Designing a minibinder against a bacterial GCN5-related N-acetyltransferase

A proline offers its backbone for hydrogen bonding at one edge of a helical patch on our target, a bacterial GCN5-related N-acetyltransferase. Leucines, further prolines and charged side chains lie nearby, facing a 75-residue minibinder. All structures and effects described here are computed rather than measured.

Target: MTVIRRFESGDLLGVLRLCEAEGWPSFPADPPRAMRILTAPGVTTVVAVDDGAVIGFAELFSDGHLQAYLANLVVAADERGSGIGRRLVGEALRLAGGERIDVLSTEEAIGFYRSLPHTDKPGFRIYPFHEGP

Starting binder: DEELDASKLDPAKLNGRMIIRYVDYMQRLKKTDPEKVERAIRELEEHGDHPNVLLLLYFVTGDPDYKDRFLKATQ

The predicted pose of the binder on its target:
């Protein structure tokens, strides 16, 4: 049975394990920084837990009222296609508040986002002006 | 099965992969040599309030004191 709930500090190890398994190096590279990010003001982080294991998480920025941005969505490869991604996004928005979510998708995830109520928007990732990507 | 030595840890070089490996090792060791686990905990505590070490201690012990100190140290 999969539970979707707020991230708690005890979940950090499970999130790190998931990121390692899925090839997402940023959080495992600096666990204290990962904790600060996942618990920062204005960030709503939810986890999917099955039998004590973190099998997914979502990180959502929100103003609490109008707009949100989905910064991360990770689901264990063997759990994809089971509706967990949709449940994570939905619970994150419910907890954070807001009327819409913007996201920058990977190529692999486009199909998932197209399965949700959406409109297409052009998007950009802008770096500090003295640096490139 | 992998043996890891707490006295040789460099807190500044701990990353998530190393923390995961160490926790897995220590959880197995609790079943076969709990006194070695207690010694490793004492050695880890000699690093003071380093955030990576506090996080490791929290994962190994489940003791909320380490969690609270970790959260304070990362502010």
């Amino acid at each position: 049975m999969t539970v979707i709930r707020r991230f708690e500090s005890g979940d950090l190890l499970g999130v790190l394990r998931l990121c390692e398994a899925e090839g997402w190096p940023s959080f495992p590279a600096d666990p204290p920084r990962a904790m600060r990010i996942l618990t920062a003001p204005g960030v709503t982080t939810v986890v999917a837990v099955d039998d004590g294991a973190v099998i997914g998480f979502a990180e959502l920025f929100s103003d609490g009222h109008l707009q949100a941005y989905l910064a991360n969505l990770v689901v264990a490869a063997d759990e994809r296609g089971s509706g967990i991604g949709r449940r994570l996004v939905g619970e994150a928005l419910r907890l954070a508040g807001g009327e819409r979510i913007d996201v920058l998708s990977t190529e692999e995830a486009i199909g998932f986002y197209r399965s949700l109520p959406h409109t297409d928007k052009p998007g950009f990732r802008i770096y500090p002006f003295h640096e490139g990507p | 099965d992998e043996e890891l030595d707490a006295s040789k840890l460099d807190p500044a070089k701990l990353n998530g992969r190393m923390i995961i490996r160490y926790v897995d090792y220590m959880q197995r060791l609790k079943k076969t040599d709990p006194e070695k686990v207690e010694r490793a905990i004492r050695e880890l505590e000699e690093h003071g309030d380093h955030p990576n070490v506090l996080l490791l201690l929290y994962f190994v012990t489940g003791d909320p004191d380490y969690k609270d100190r970790f959260l304070k140290a990362t502010q």

Every substitution is in the binder. Each candidate is compared with the reference, the best design so far, initially the starting binder.

1. What do N15W, in a loop, and V23W, in helix 1, do together? Prediction: the candidate ranks lower. Asn15 only grazes the target's Pro28, Ala29 and Pro31, as Val23 does its Leu13 and Arg17. With tryptophans there, no reliable complex emerges, perhaps because one or both rings lack room.

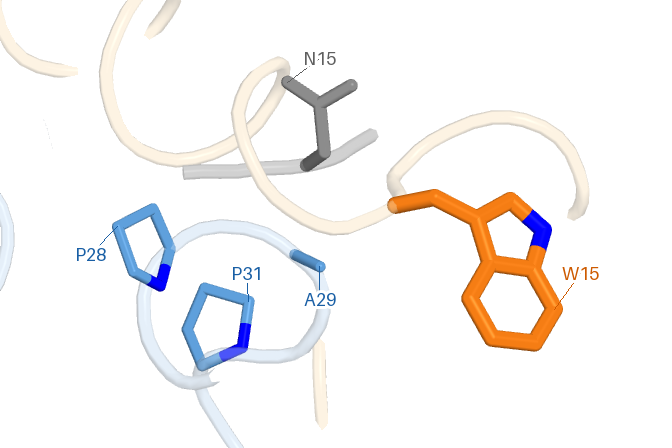
N15W beside the target's Pro28, Ala29 and Pro31, with the old side chain gray, the new one orange and target residues blue. Here and below, any dashes link polar atoms that lie close in one sampled model; only those that persist from model to model count as bonds in the text.

2. How do G16R and D24E fare in helix 1? Prediction: affinity decreases sharply. Gly16 makes a backbone-to-backbone hydrogen bond with the target's Pro28, and Asp24 a salt bridge with its Arg17. The candidate's placement is uncertain. Glutamate keeps the charge, so a long arginine crowding that backbone contact is the likelier culprit.

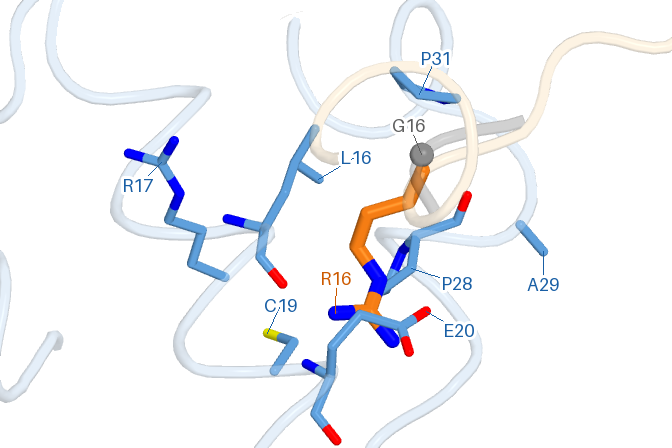
G16R, laid onto the reference pose, near the target's Leu16, Glu20 and Pro28.

3. What about G16I with its neighbor R17N? Prediction: binding is weaker. The binder's Arg17 lies against the target's Glu20 and forms a salt bridge that neutral asparagine cannot make. Isoleucine also adds bulk opposite the target's Pro28. Either could explain why the model finds no convincing fit.

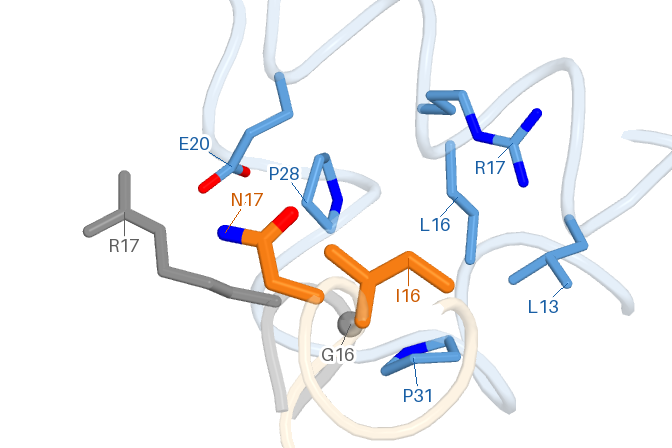
G16I and R17N near the target's Glu20 and Pro28.

4. What follows from F59Y in helix 3 and F70W in helix 4? Prediction: the pair is deleterious. Phe59 rests on the target's Leu12 and Leu13, and Phe70 on its Pro32 and Met35. Both replacements are larger and add a polar group, which may suit these greasy surfaces poorly; the resulting arrangement is unresolved.

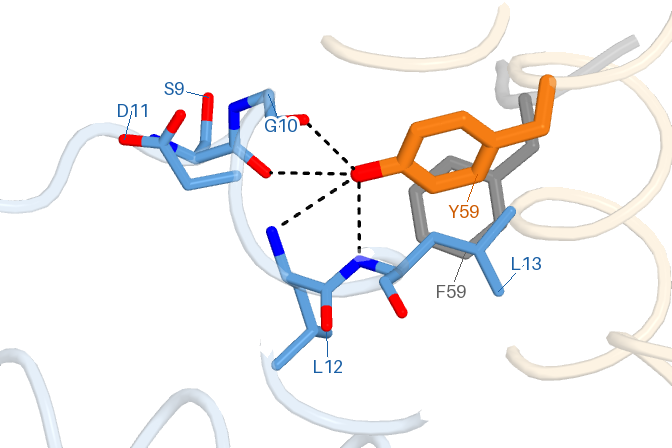
F59Y beside the target's Leu12 and Leu13.

5. How does the binder respond to P51Y in helix 3 and T74D in helix 4? Prediction: its rank is essentially unchanged. Tyr51 extends the proline's contact with the target's Pro32 to Pro31, and Asp74 adds a salt bridge to its Arg36, which threonine already touched. Other contacts come and go, with Phe59 leaving the target's Leu12, so gains and losses may cancel.

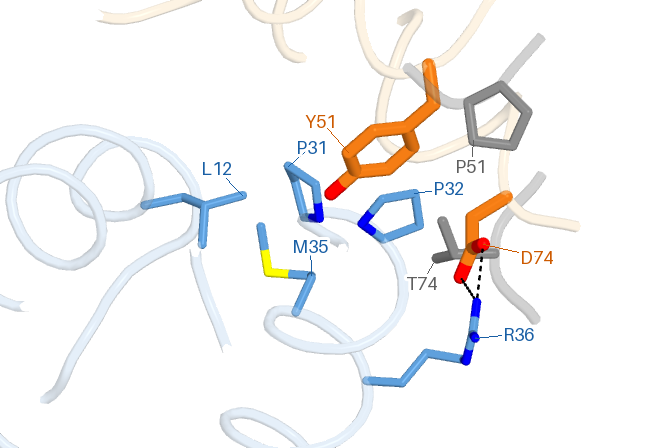
P51Y and T74D with the target's Pro31, Pro32 and Arg36.

6. What is the effect of R17A plus L55E in helix 3? Prediction: the candidate ranks far lower. Alanine cannot pair with the target's Glu20, and glutamate puts a charge where Leu55 nestled against the target's nonpolar Leu12 and Pro31. Both plausibly contribute to the lack of a dependable binding mode.

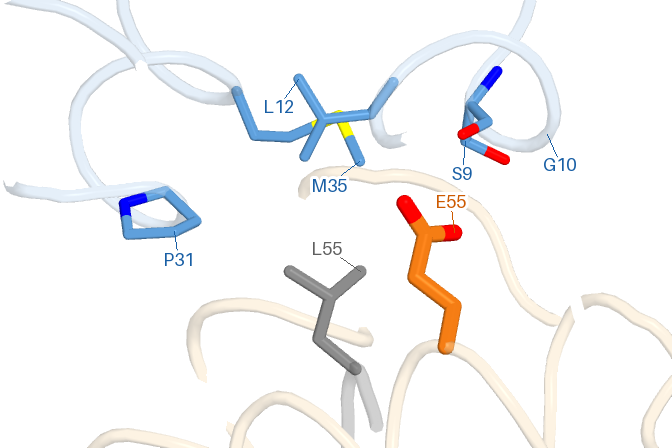
L55E near the target's Leu12, Pro31 and Met35.

7. What do the loop substitutions L4F and N15D bring? Prediction: they are neutral. Position 4 has no lasting contact with the target either way. Asp15 skims the target's Pro28 and Ala29 much as asparagine did, though it no longer reaches Pro31.

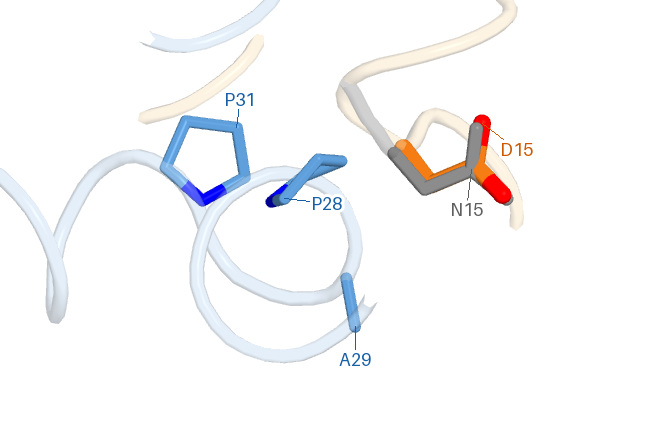
N15D next to the target's Pro28, Ala29 and Pro31.

8. How does G16N combine with Y58Q in helix 3? Prediction: binding is much weaker. Tyr58 covers the target's Gly10, where the absence of a side chain suits a flat ring. Glutamine removes that ring while asparagine may crowd the target's Pro28. The candidate cannot be positioned reliably, and the two effects are inseparable.

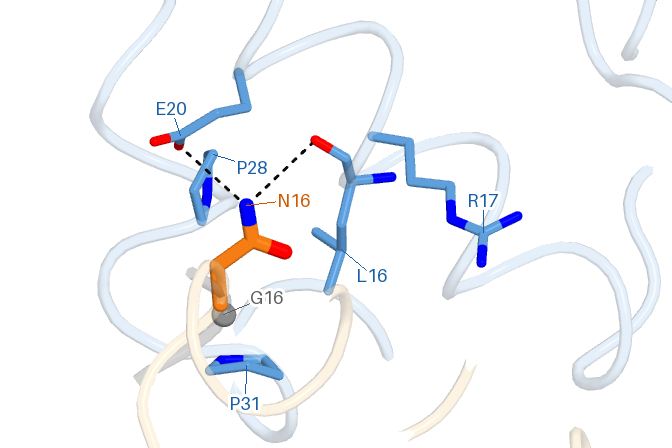
G16N near the target's Leu16, Glu20 and Pro28.

9. What happens with L55I and F59L, both in helix 3? Prediction: affinity decreases. The original residues together cover the target's Leu12, Leu13 and Pro31. The replacements remain hydrophobic, yet the complex becomes uncertain, suggesting that shape matters here too.

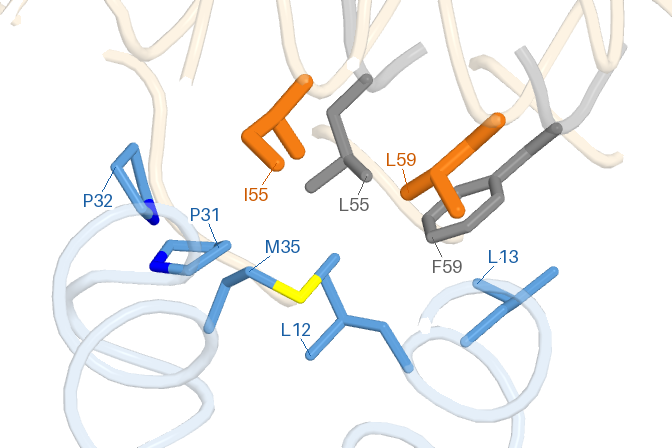
L55I and F59L facing the target's Leu12, Leu13 and Pro31.

10. And T74W alone, near the binder's C-terminus? Prediction: the rank stays about level. Threonine touches the target's Arg36, while tryptophan spreads across its Pro32 and Arg33 as well. There is evidently room, but the extra contact brings no clear benefit.

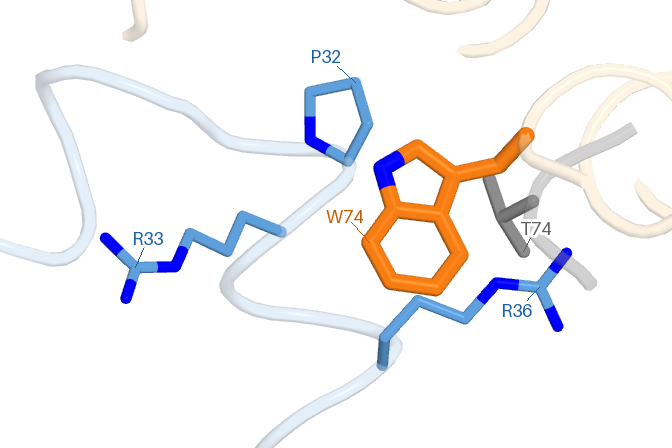
T74W with the target's Pro32, Arg33 and Arg36.

11. What if G16N is paired with N52F in helix 3? Prediction: the pair greatly impairs binding. Asn52 sits against the target's Pro32, and with phenylalanine there, the model settles on no trustworthy complex. The ring may be too large, but every candidate replacing Gly16 has ranked lower, which also casts suspicion on the added asparagine.

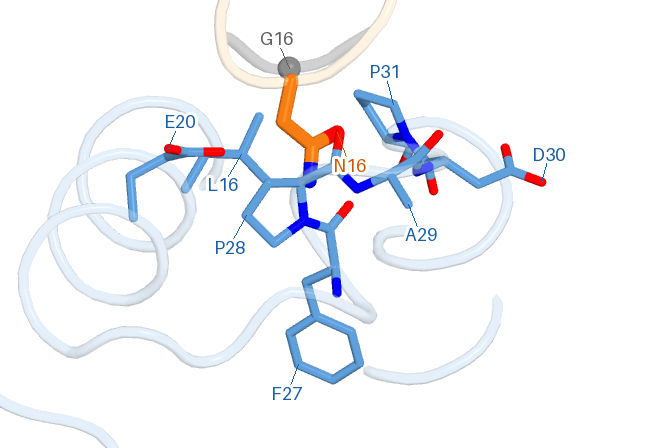
G16N, overlaid on the reference pose, near the target's Pro28, Ala29 and Pro31.

12. How do I20E and K31E play out in helix 1? Prediction: the candidate falls far down the ranking. Ile20 leans on the target's Leu16 and Arg17, whereas Lys31 makes no consistent contact. The new placement is unclear. Glutamate at 20 probably sacrifices nonpolar packing and may repel the target's nearby Glu20.

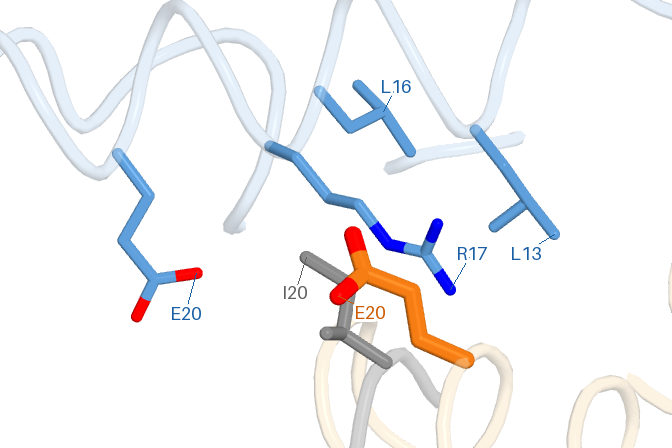
I20E among the target's Leu13, Leu16, Arg17 and Glu20.

13. What does F59A do by itself in helix 3? Prediction: affinity increases greatly, and this candidate becomes the reference. Phenylalanine pressed on the target's Leu12 and Leu13; alanine just brushes Leu13. Elsewhere, Phe70 gains the target's Leu12, Ile20 gains its Glu20, and Asn52 shifts from its Pro32 to Pro31. Tyr58 loses the target's Gly10, and Thr74 stops packing on its Arg36. Removing the ring may let the surrounding helices seat better.

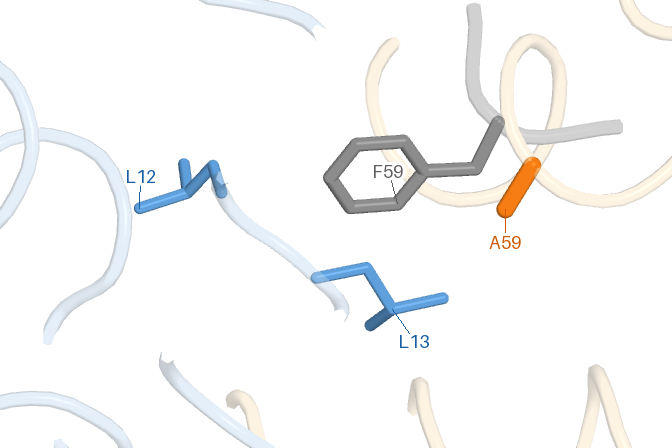
F59A opposite the target's Leu12 and Leu13.

14. With Ala59 in place, what comes of I19W and I20F in helix 1? Prediction: the pair is strongly deleterious. Ile19 lightly touches the target's Leu13 and Pro31, while Ile20 fits against its Leu16, Arg17 and Glu20. No credible arrangement is found, possibly because adjacent aromatic rings overfill this space.

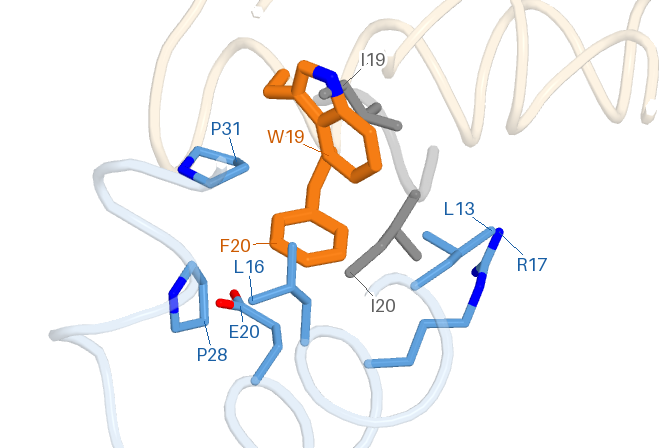
I19W and I20F near the target's Leu13, Leu16 and Pro31.

15. Where do A59M and T74L leave the design? Prediction: it ranks much lower. Met59 engages the target's Gly10 and Leu13, which alanine scarcely reached. Leu74 keeps threonine's contact with the target's Pro32 and its backbone hydrogen bond to Arg36, adding packing on Met35 and Arg36. However, Ile20 and Asn52 lose their recently gained contacts. Renewed bulk at 59 may undo the better seating, though leucine could share the blame.

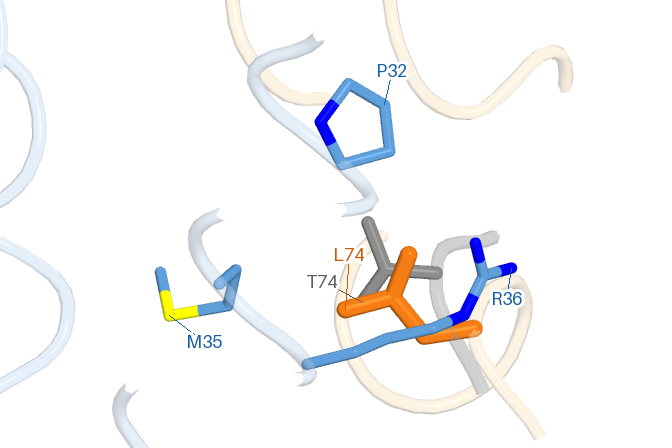
T74L with the target's Pro32, Met35 and Arg36.

16. What about N15D together with T74I? Prediction: binding is stronger, making this the new reference, with Ala59 retained. Ile74 adds packing on the target's Met35 and Arg36, keeping the Pro32 contact and backbone hydrogen bond. Asp15 holds the target's Ala29 more loosely than asparagine did, and Tyr58 regains its Gly10. Isoleucine's nonpolar coverage is a plausible cause, but neither substitution is tested alone, and leucine reached the same residues in a lower-ranked candidate.

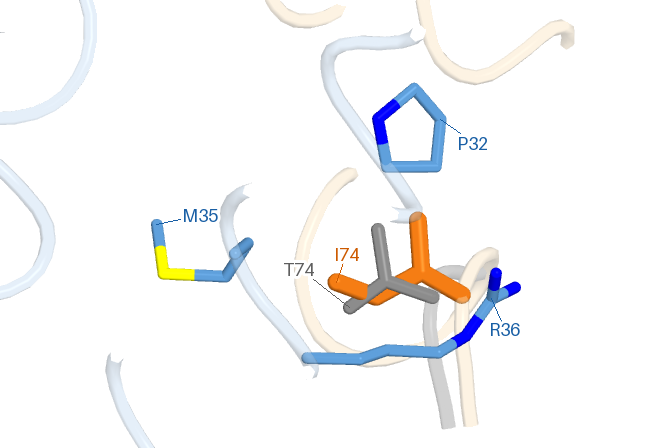
T74I against the target's Pro32, Met35 and Arg36.

17. Does V37L in helix 2 matter? Prediction: affinity is about the same. Neither side chain makes sustained contact with the target, consistent with a conservative change away from the interface.

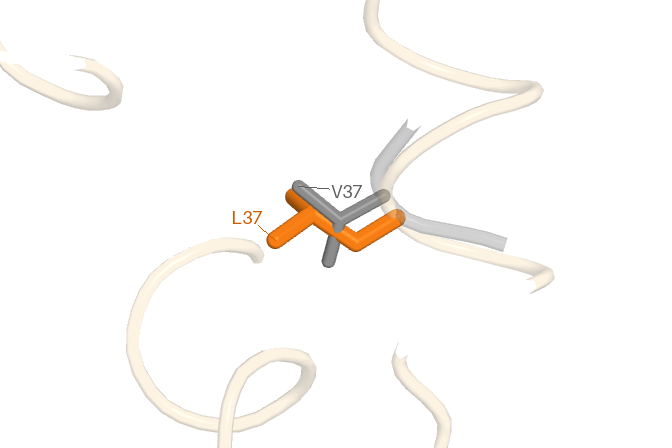
V37L, with no target residue close enough to draw.

18. What results from I20K in helix 1 and N52Q in helix 3? Prediction: binding weakens substantially. Lysine brings a positive charge to where Ile20 meets the target's Leu16, Arg17 and Glu20, and glutamine lengthens the side chain touching its Pro31. With the complex poorly defined, lost packing and repulsion from the target's Arg17 remain conjectures.

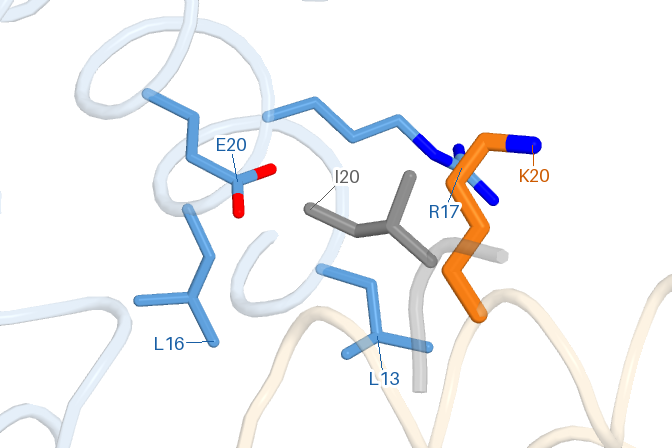
I20K near the target's Leu16, Arg17 and Glu20.

The best design overall is candidate 16, carrying N15D, F59A and T74I. It ranks far above the start and has a confidently predicted interface.

Final binder: DEELDASKLDPAKLDGRMIIRYVDYMQRLKKTDPEKVERAIRELEEHGDHPNVLLLLYAVTGDPDYKDRFLKAIQ

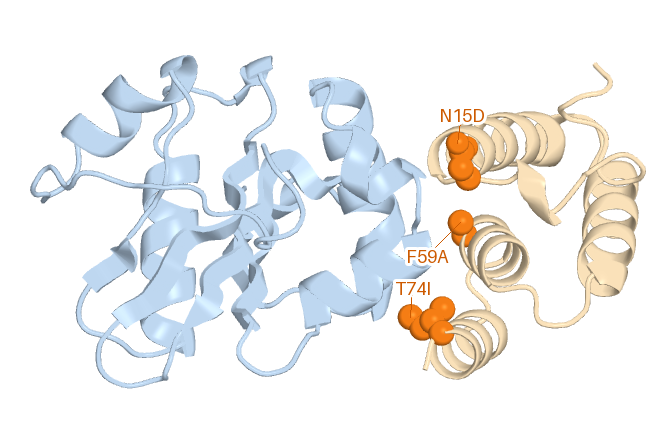
The final complex, with the target pale blue, the binder pale orange and side chains that differ from the start as orange spheres.

So what does this target want? In helix 1, the predictions favor Gly16 against the target's Pro28, nonpolar Ile20 on its Leu16, and two salt bridges: binder Arg17 to target Glu20, and binder Asp24 to target Arg17. In helices 3 and 4, they favor hydrophobic Leu55, Phe70 and Leu71 across the target's Leu12, Pro31, Pro32 and Met35, with compact Asn52 on its Pro31 and Tyr58 over its Gly10. Position 74 accepts varied side chains, with isoleucine in the top design.

The clearest preference is for a small residue at 59, opposite the target's Leu13. Support for the other choices comes mostly from paired substitutions and is more tentative. The predictions argue against bulk at 59, any side chain at 16, charges at 20 or 55, and large rings crowded into helix 1. They reward overall fit, and added contacts alone do not ensure it.